Target, a protein containing a pili assembly chaperone N-terminal domain, from Pontixanthobacter aquaemixtae: MALAAAPAVAVGLSPLEKGGLTDSASKAFYLTVINPYNDVREFKLYVERSDGSQVEIRPQRLRIAGQKQRRVLVILNDLAPGEAKTVRVCASLAKQQGIINARVCSDLSARRVDRRAVEPGDGN

Starting binder, a nanobody (VHH): QVQLQESGGGLVQPGGSLRLSCAASGSISSLNFMGWYRQPPGKQREWVATIFSDGGIDYADSVKGRFAISRDNAKNTVYLQMNDLKPEDTAVYYCNALKGQRESWGQGTQVTVSS

Structure prediction before any mutation:
Amino acid sequence: MALAAAPAVAVGLSPLEKGGLTDSASKAFYLTVINPYNDVREFKLYVERSDGSQVEIRPQRLRIAGQKQRRVLVILNDLAPGEAKTVRVCASLAKQQGIINARVCSDLSARRVDRRAVEPGDGN
Amino acid sequence: QVQLQESGGGLVQPGGSLRLSCAASGSISSLNFMGWYRQPPGKQREWVATIFSDGGIDYADSVKGRFAISRDNAKNTVYLQMNDLKPEDTAVYYCNALKGQRESWGQGTQVTVSS
Repeated sequence: MALAAAPAVAVGLSPLEKGGLTDSASKAFYLTVINPYNDVREFKLYVERSDGSQVEIRPQRLRIAGQKQRRVLVILNDLAPGEAKTVRVCASLAKQQGIINARVCSDLSARRVDRRAVEPGDGN
Repeated sequence: QVQLQESGGGLVQPGGSLRLSCAASGSISSLNFMGWYRQPPGKQREWVATIFSDGGIDYADSVKGRFAISRDNAKNTVYLQMNDLKPEDTAVYYCNALKGQRESWGQGTQVTVSS
């Protein structure tokens, strides 16, 4: 009787945590999506939680060859000056496999900073 | 939640140096970032420097080339080396850390640059 091999994960995602600074209203991150299967699979990315950021994911769905990986771009938009926001972006198989569709998530944190906080005219 | 405690502030003449320390109650290697902010008298708090979990570093324009942020993961401590200090560097300096949605601040340490 052959044991059914359970994959350790249904999708790889890296990094699982990343922080970044921006001096504008937007901060971009790269995530790497990894196919642990031996054949082509389609994956999806989605925002599981957002603290009011407009979040852009490019692409949201992607096909990856067996045992290969692809990068996706995640952009947090609409950061107010001084604001720190955290979003959770998750990846899973695009088609549900049985009852449970396992997912892996990455927490992305951005803070908008002002590199020139001391204004010449206001310091007087 | 990580607790932060600053030290190393004081009174110094223009052109002088100080090193600030920020001791954390837990491991700093897993924090998204740690950094320094300062609040000059009568002004809003402003960003000074950040060190990321991957070792990346960034500075405000007004301190580039004069200040250096560093960390010692074994001591759970972040440092701010401040050189060529100017009167406009006078402020309360705060240590900050971010992990996920958990933001921590220290109590602040006073730096006064006065001739």

The site spans several target strands, including E17 to L21 and D107 to R111, and nearby loops. Every structure and binding outcome here is computed, and none has been measured. Numbering runs sequentially along each chain instead of following an antibody scheme.

In the starting model, binder F33, W47, T50 and F52 gather around target L21. Binder D54, D58 and E103 form salt bridges with target K18, R115 and R111, respectively, while binder G100 and Q101 hydrogen-bond to target T86 and D51. Each round alters the best design so far and is compared with it. Below, residues belong to the binder unless marked as the target's.

## Round 1

Is any binding penalty expected from G100->A?

Prediction: Yes, a penalty. G100, in CDR3, hydrogen-bonds through its backbone to target T86, and the alanine variant has no reliable placement on the target. Alanine keeps the same backbone groups, so the trouble may be its added methyl or its narrower range of backbone angles. Glycine stays.

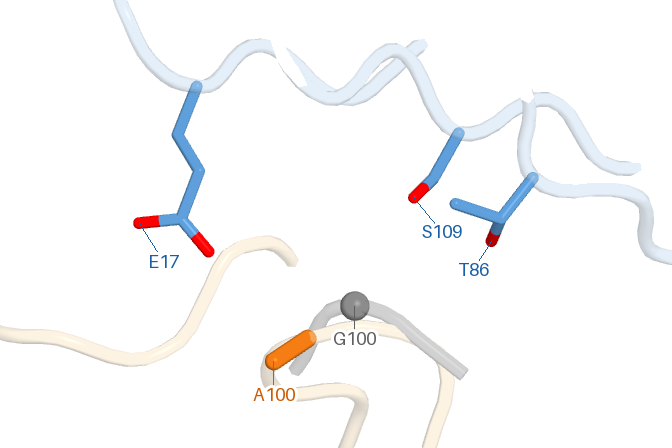
G100->A with target E17, T86 and S109; in the close-ups the old side chain is gray, the new one orange and target residues blue. Here and below, any dashes link polar atoms that lie close in one sampled model; some don't hold up in repeat predictions, and the text doesn't count them.

## Round 2

A colleague asks whether N32->T/L98->I is predicted to bind better or worse. What is your opinion?

Prediction: Far worse. N32, in CDR1, only grazes target E17 and S109, and L98, in CDR3, has no lasting contact. The variant cannot be positioned with confidence. Such sparse contacts do not explain the loss, and neither substitution can be blamed individually.

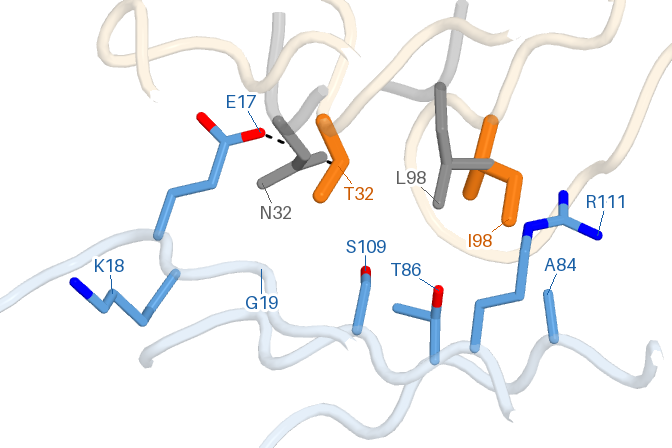
N32->T/L98->I with target E17, K18, G19, T86 and S109.

## Round 3

How would T50->S/D58->G change the binder's modelled engagement with the target?

Prediction: It weakens engagement greatly. Both positions are in CDR2, where T50 rests against target L21 and D58 pairs with target R115. Serine removes a methyl, glycine removes the whole acidic side chain, and no dependable complex emerges. The missing salt bridge is a plausible cause, though this pair cannot establish it.

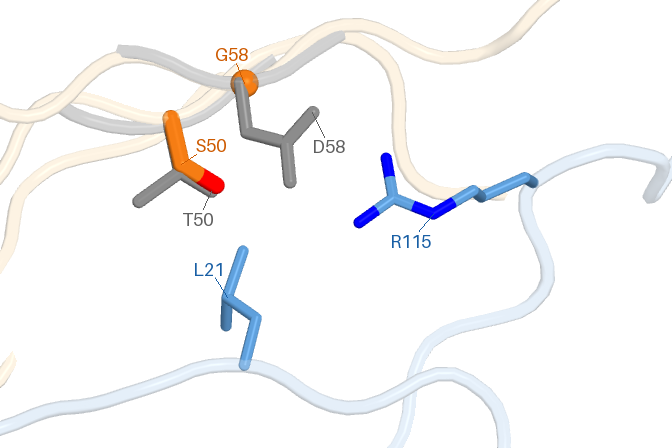
T50->S/D58->G with target L21 and R115.

## Round 4

Should D54->W/L98->S be a priority when choosing binders to make?

Prediction: No, expected binding falls sharply. D54, in CDR2, forms a salt bridge with target K18, which a bulky, neutral tryptophan cannot reproduce. L98 has no stable contact to lose, but serine might alter how CDR3 is supported. With the variant's placement uncertain, either could be responsible.

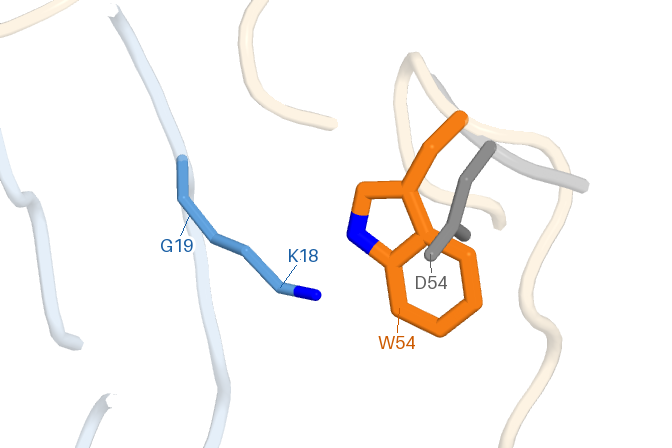
D54->W with target K18 and G19.

## Round 5

How does D58->N fare against the target?

Prediction: Much worse, with no trustworthy binding arrangement. Asparagine is nearly the size of aspartate and can still hydrogen-bond, but it lacks the negative charge that pairs with target R115. Since this substitution comes alone, it suggests that the charge itself matters. Losing that charge could also account for round 3.

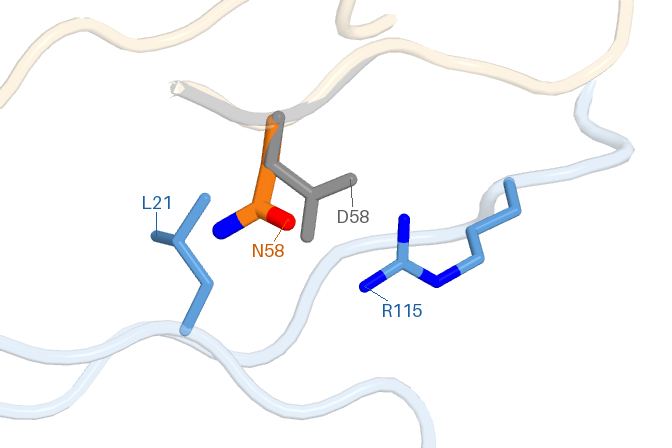
D58->N with target L21 and R115.

## Round 6

Is the T50->V/L98->T variant computed to be a stronger binder?

Prediction: No, far weaker. Valine keeps the shape of T50 beside target L21 but exchanges its hydroxyl for a methyl. Threonine makes position 98, which has no regular target partner, smaller and more polar. The model finds no convincing fit, so a greasier neighbour for target L21 is not enough, at least in this combination.

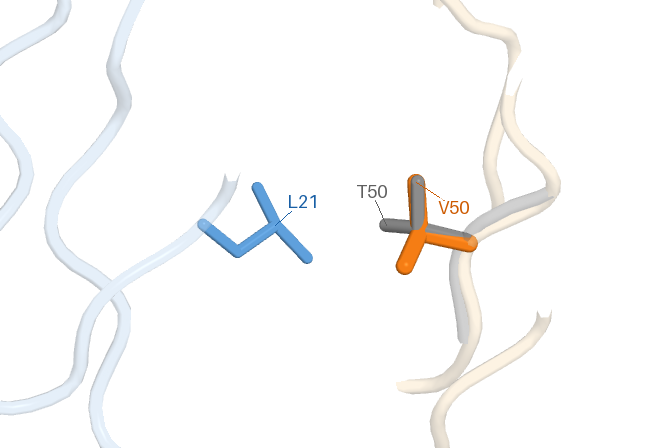
T50->V with target L21.

## Round 7

Does F33->Q carry any predicted binding penalty?

Prediction: Yes, a large one. The ring of F33, in CDR1, lies against target G19, L21 and R111. With glutamine there, the binder has no well-defined position. A flexible, polar amide is probably a poor cover for the exposed glycine backbone and leucine side chain, which points to a need for nonpolar packing.

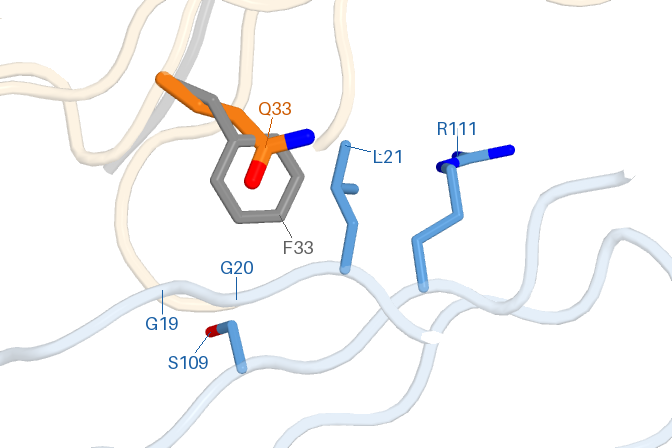
F33->Q with target G19, G20, L21, S109 and R111.

## Round 8

A colleague wants to know which way T50->H/K99->F moves predicted binding. What would you say?

Prediction: Steeply downward. Histidine puts a ring where the compact T50 meets target L21, while phenylalanine replaces a CDR3 lysine that has no persistent target contact. The resulting complex is too uncertain to read. Crowding near target L21 is one possibility, but a change in CDR3 is another.

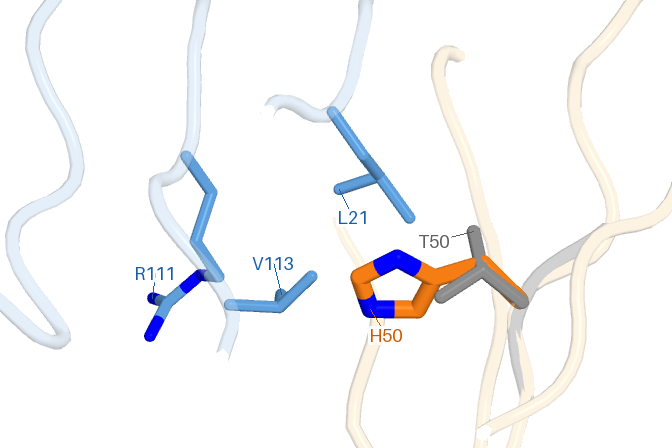
T50->H with target L21, R111 and V113.

## Round 9

What would S30->K/F33->I do to modelled engagement?

Prediction: It weakens engagement severely. S30, in CDR1, just brushes target E17, so a lysine might seem to offer a charge pair, but no credible complex forms to show one. Isoleucine is nonpolar, yet it branches next to the backbone and may not reproduce the packing of F33 on target G19, L21 and R111. The two effects cannot be separated.

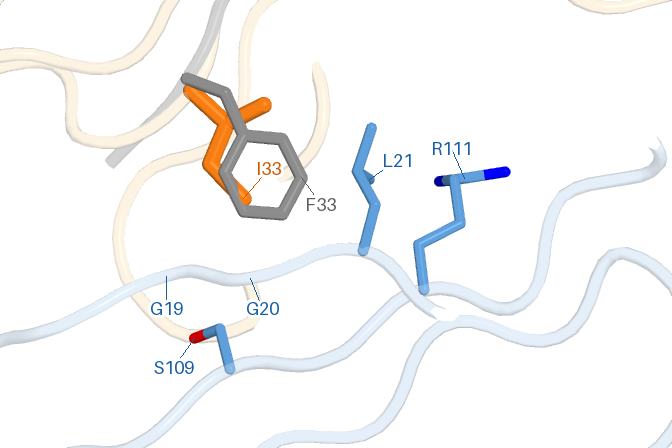
F33->I with target G19, G20, L21, S109 and R111.

## Round 10

Would you prioritize F33->Y/T50->I for making?

Prediction: No, expected binding drops a long way. F33 and T50 both touch target L21, and both grow here, one by a hydroxyl and the other into a larger hydrocarbon side chain. The variant has no settled placement. Together they may overfill the space around that leucine. The starting design remains the best design so far.

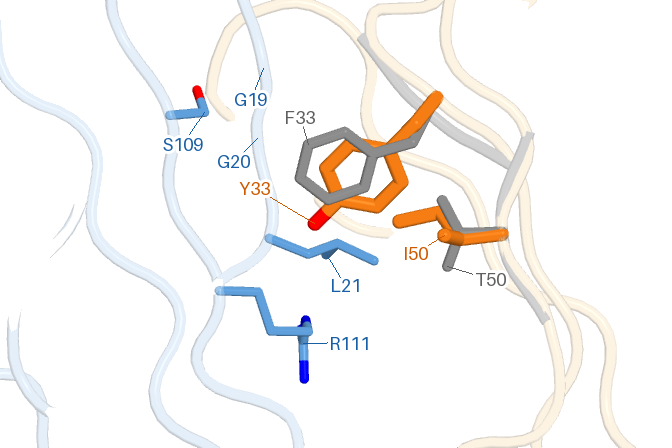
F33->Y/T50->I with target G19, G20, L21 and R111.

## Round 11

Briefly, how does T50->N/Q101->F compare with the best design so far?

Prediction: It fares far better. N50 sits against target L21, as threonine did. In CDR3, Q101 gives up its hydrogen bond to target D51, and F101 spreads across target R49, S50, D51, T86, V87 and R88. The unchanged N32 also gains hydrogen bonds to the backbone of target K18 and D107.

An aromatic ring can lie along the hydrocarbon stretches of arginine and threonine, so even this largely polar patch offers packing. That makes F101 the likelier source of the gain, although it is not tested alone. Both substitutions are carried forward.

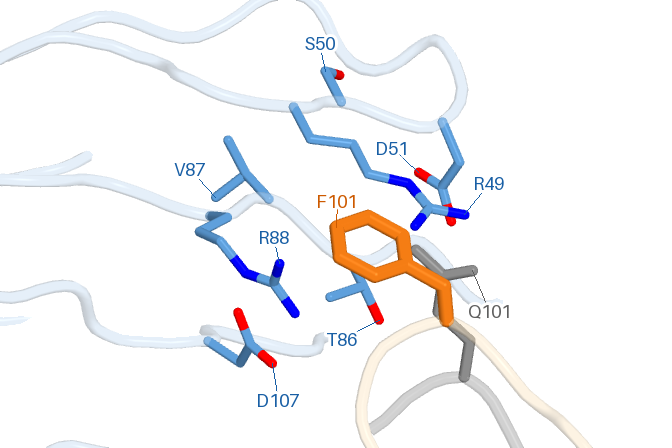
Q101->F with target R49, S50, D51, T86, V87 and R88.

## Round 12

Is N32->R/E103->R a stronger binder in the model?

Prediction: No, much weaker. N32 now hydrogen-bonds to target S109 as well as to the backbone of target K18 and D107, and arginine is probably too long to do the same. In CDR3, R103 replaces the salt bridge to target R111 with a like charge. No reliable complex remains, and either change could explain that. N32 and E103 stay.

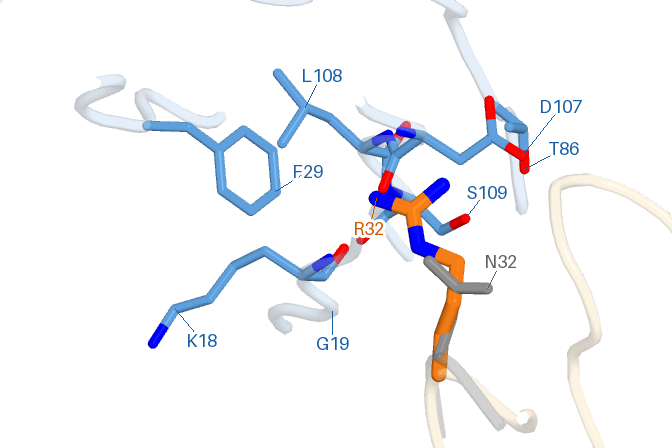
N32->R with target K18, G19, D107 and S109.

## Round 13

Is there any computed binding penalty from L98->I?

Prediction: None; it is a bonus. In the best design so far, L98 leans on target S109. I98 instead makes light contact with target A84, T86, S109 and R111, while F101 loses its packing on target D51. These shifts do not clearly explain the gain, though the branched side chain may seat CDR3 better.

I98 is carried forward. The same substitution is part of the loss in round 2, which suggests that N32->T does the damage there or that I98 helps only in the newer background.

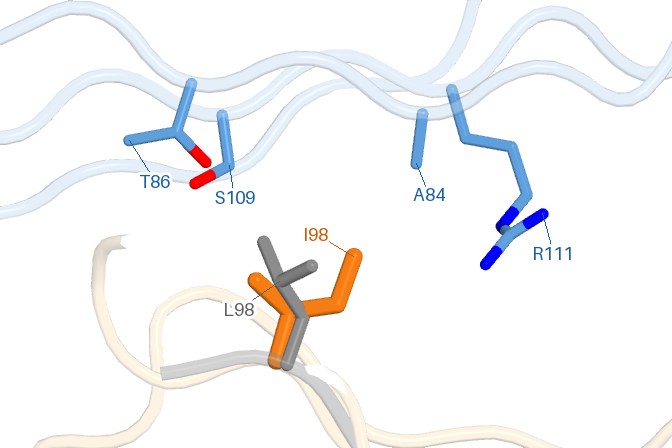
L98->I with target A84, T86, S109 and R111.

## Round 14

A colleague is unsure whether F52->S/G100->H should raise or lower predicted binding. What is your view?

Prediction: It lowers it greatly. F52, in CDR2, covers target G19, G20 and L21, a surface that serine is too small to span. Histidine adds bulk where the G100 backbone bonds to target T86, and where even alanine is unfavorable. The binder can no longer be placed securely, and both changes may contribute.

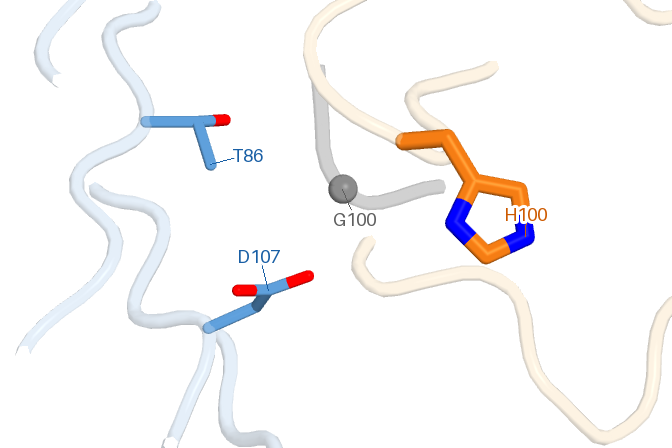
G100->H with target T86 and D107.

## Round 15

How would F33->L/N50->S alter modelled engagement?

Prediction: It strengthens engagement. By now F33 lies against target G19, S109, A110 and R111. L33 keeps target G19 and S109 but trades the other two for target G20 and L21. Meanwhile, S50 only skims target L21, where N50 made fuller contact.

Leucine stays nonpolar, unlike glutamine, and branches farther out than isoleucine, so it may settle better around target L21 as serine leaves room. Neither substitution is isolated, and both are carried forward.

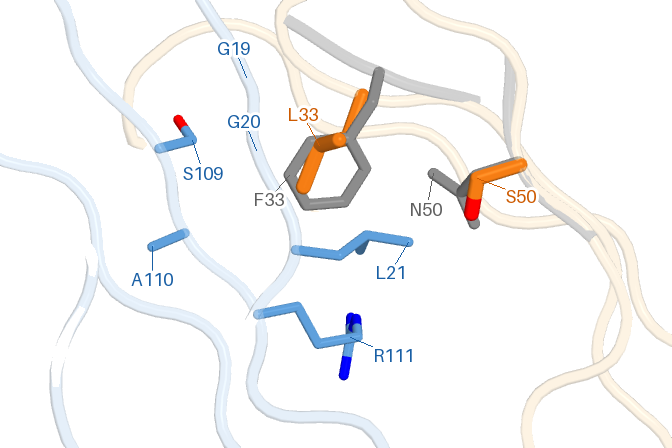
F33->L/N50->S with target G19, G20, L21, S109, A110 and R111.

## Round 16

Does L33->F/F52->L deserve priority among binders to make?

Prediction: No, expected binding falls. F33 returns to target A110 and R111, leaving target G20 and L21. L52 keeps target L21 but loses the contact F52 had with target G19 and G20. S50 packs more fully on target L21, without making up the difference. Neither position 33 nor 52 now covers target G20, a plausible reason for the decline. L33 and F52 stay.

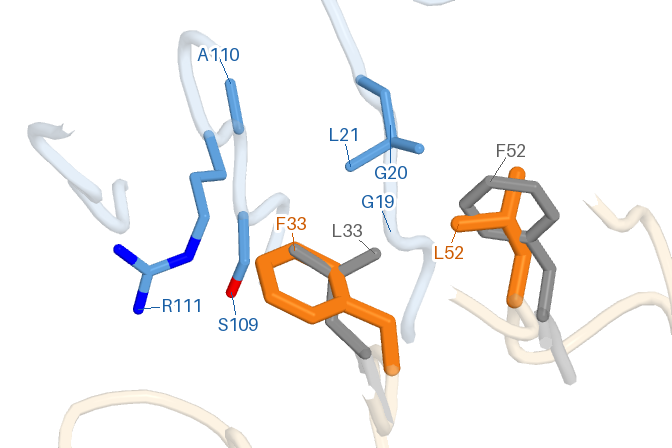
L33->F/F52->L with target G19, G20, L21, A110 and R111.

## What the target wants

The best design overall comes from round 15 and carries F33->L/T50->S/L98->I/Q101->F relative to the start. It is predicted to bind far better than the starting nanobody, and its interface is modelled with confidence.

Final sequence: QVQLQESGGGLVQPGGSLRLSCAASGSISSLNLMGWYRQPPGKQREWVASIFSDGGIDYADSVKGRFAISRDNAKNTVYLQMNDLKPEDTAVYYCNAIKGFRESWGQGTQVTVSS

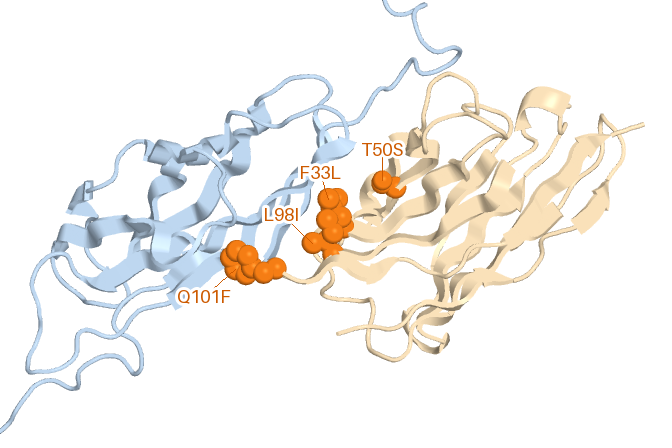
The whole final complex, with the target pale blue, the binder pale orange and side chains that differ from the start shown as orange spheres.

The predictions favor nonpolar cover for target G19, G20 and L21, supplied by L33 and an aromatic F52, with framework W47 bridging target L21, V113 and R115. A small polar residue at 50 accompanies this arrangement. In CDR3, they favor isoleucine at 98, glycine at 100 and an aromatic ring at 101 over the patch around target R49, T86 and R88.

Around this packing, the favored design keeps the short amide of N32 for its hydrogen bonds and sets acids against the target's basic residues: D54 with target K18, D58 with target R115 and E103 with target R111. Of these acids, only D58 is tested alone. Framework Y37 also hydrogen-bonds to target R111, and Y59 and D61 bond to target R115 through their backbones, though none of the three is varied.

The single substitutions argue against neutralizing D58, putting glutamine at 33 or adding a side chain at 100. With less certainty, the paired ones argue against bulky or purely nonpolar residues at 50, a smaller residue at 52, replacing N32, and removing or reversing the charges at 54 and 103.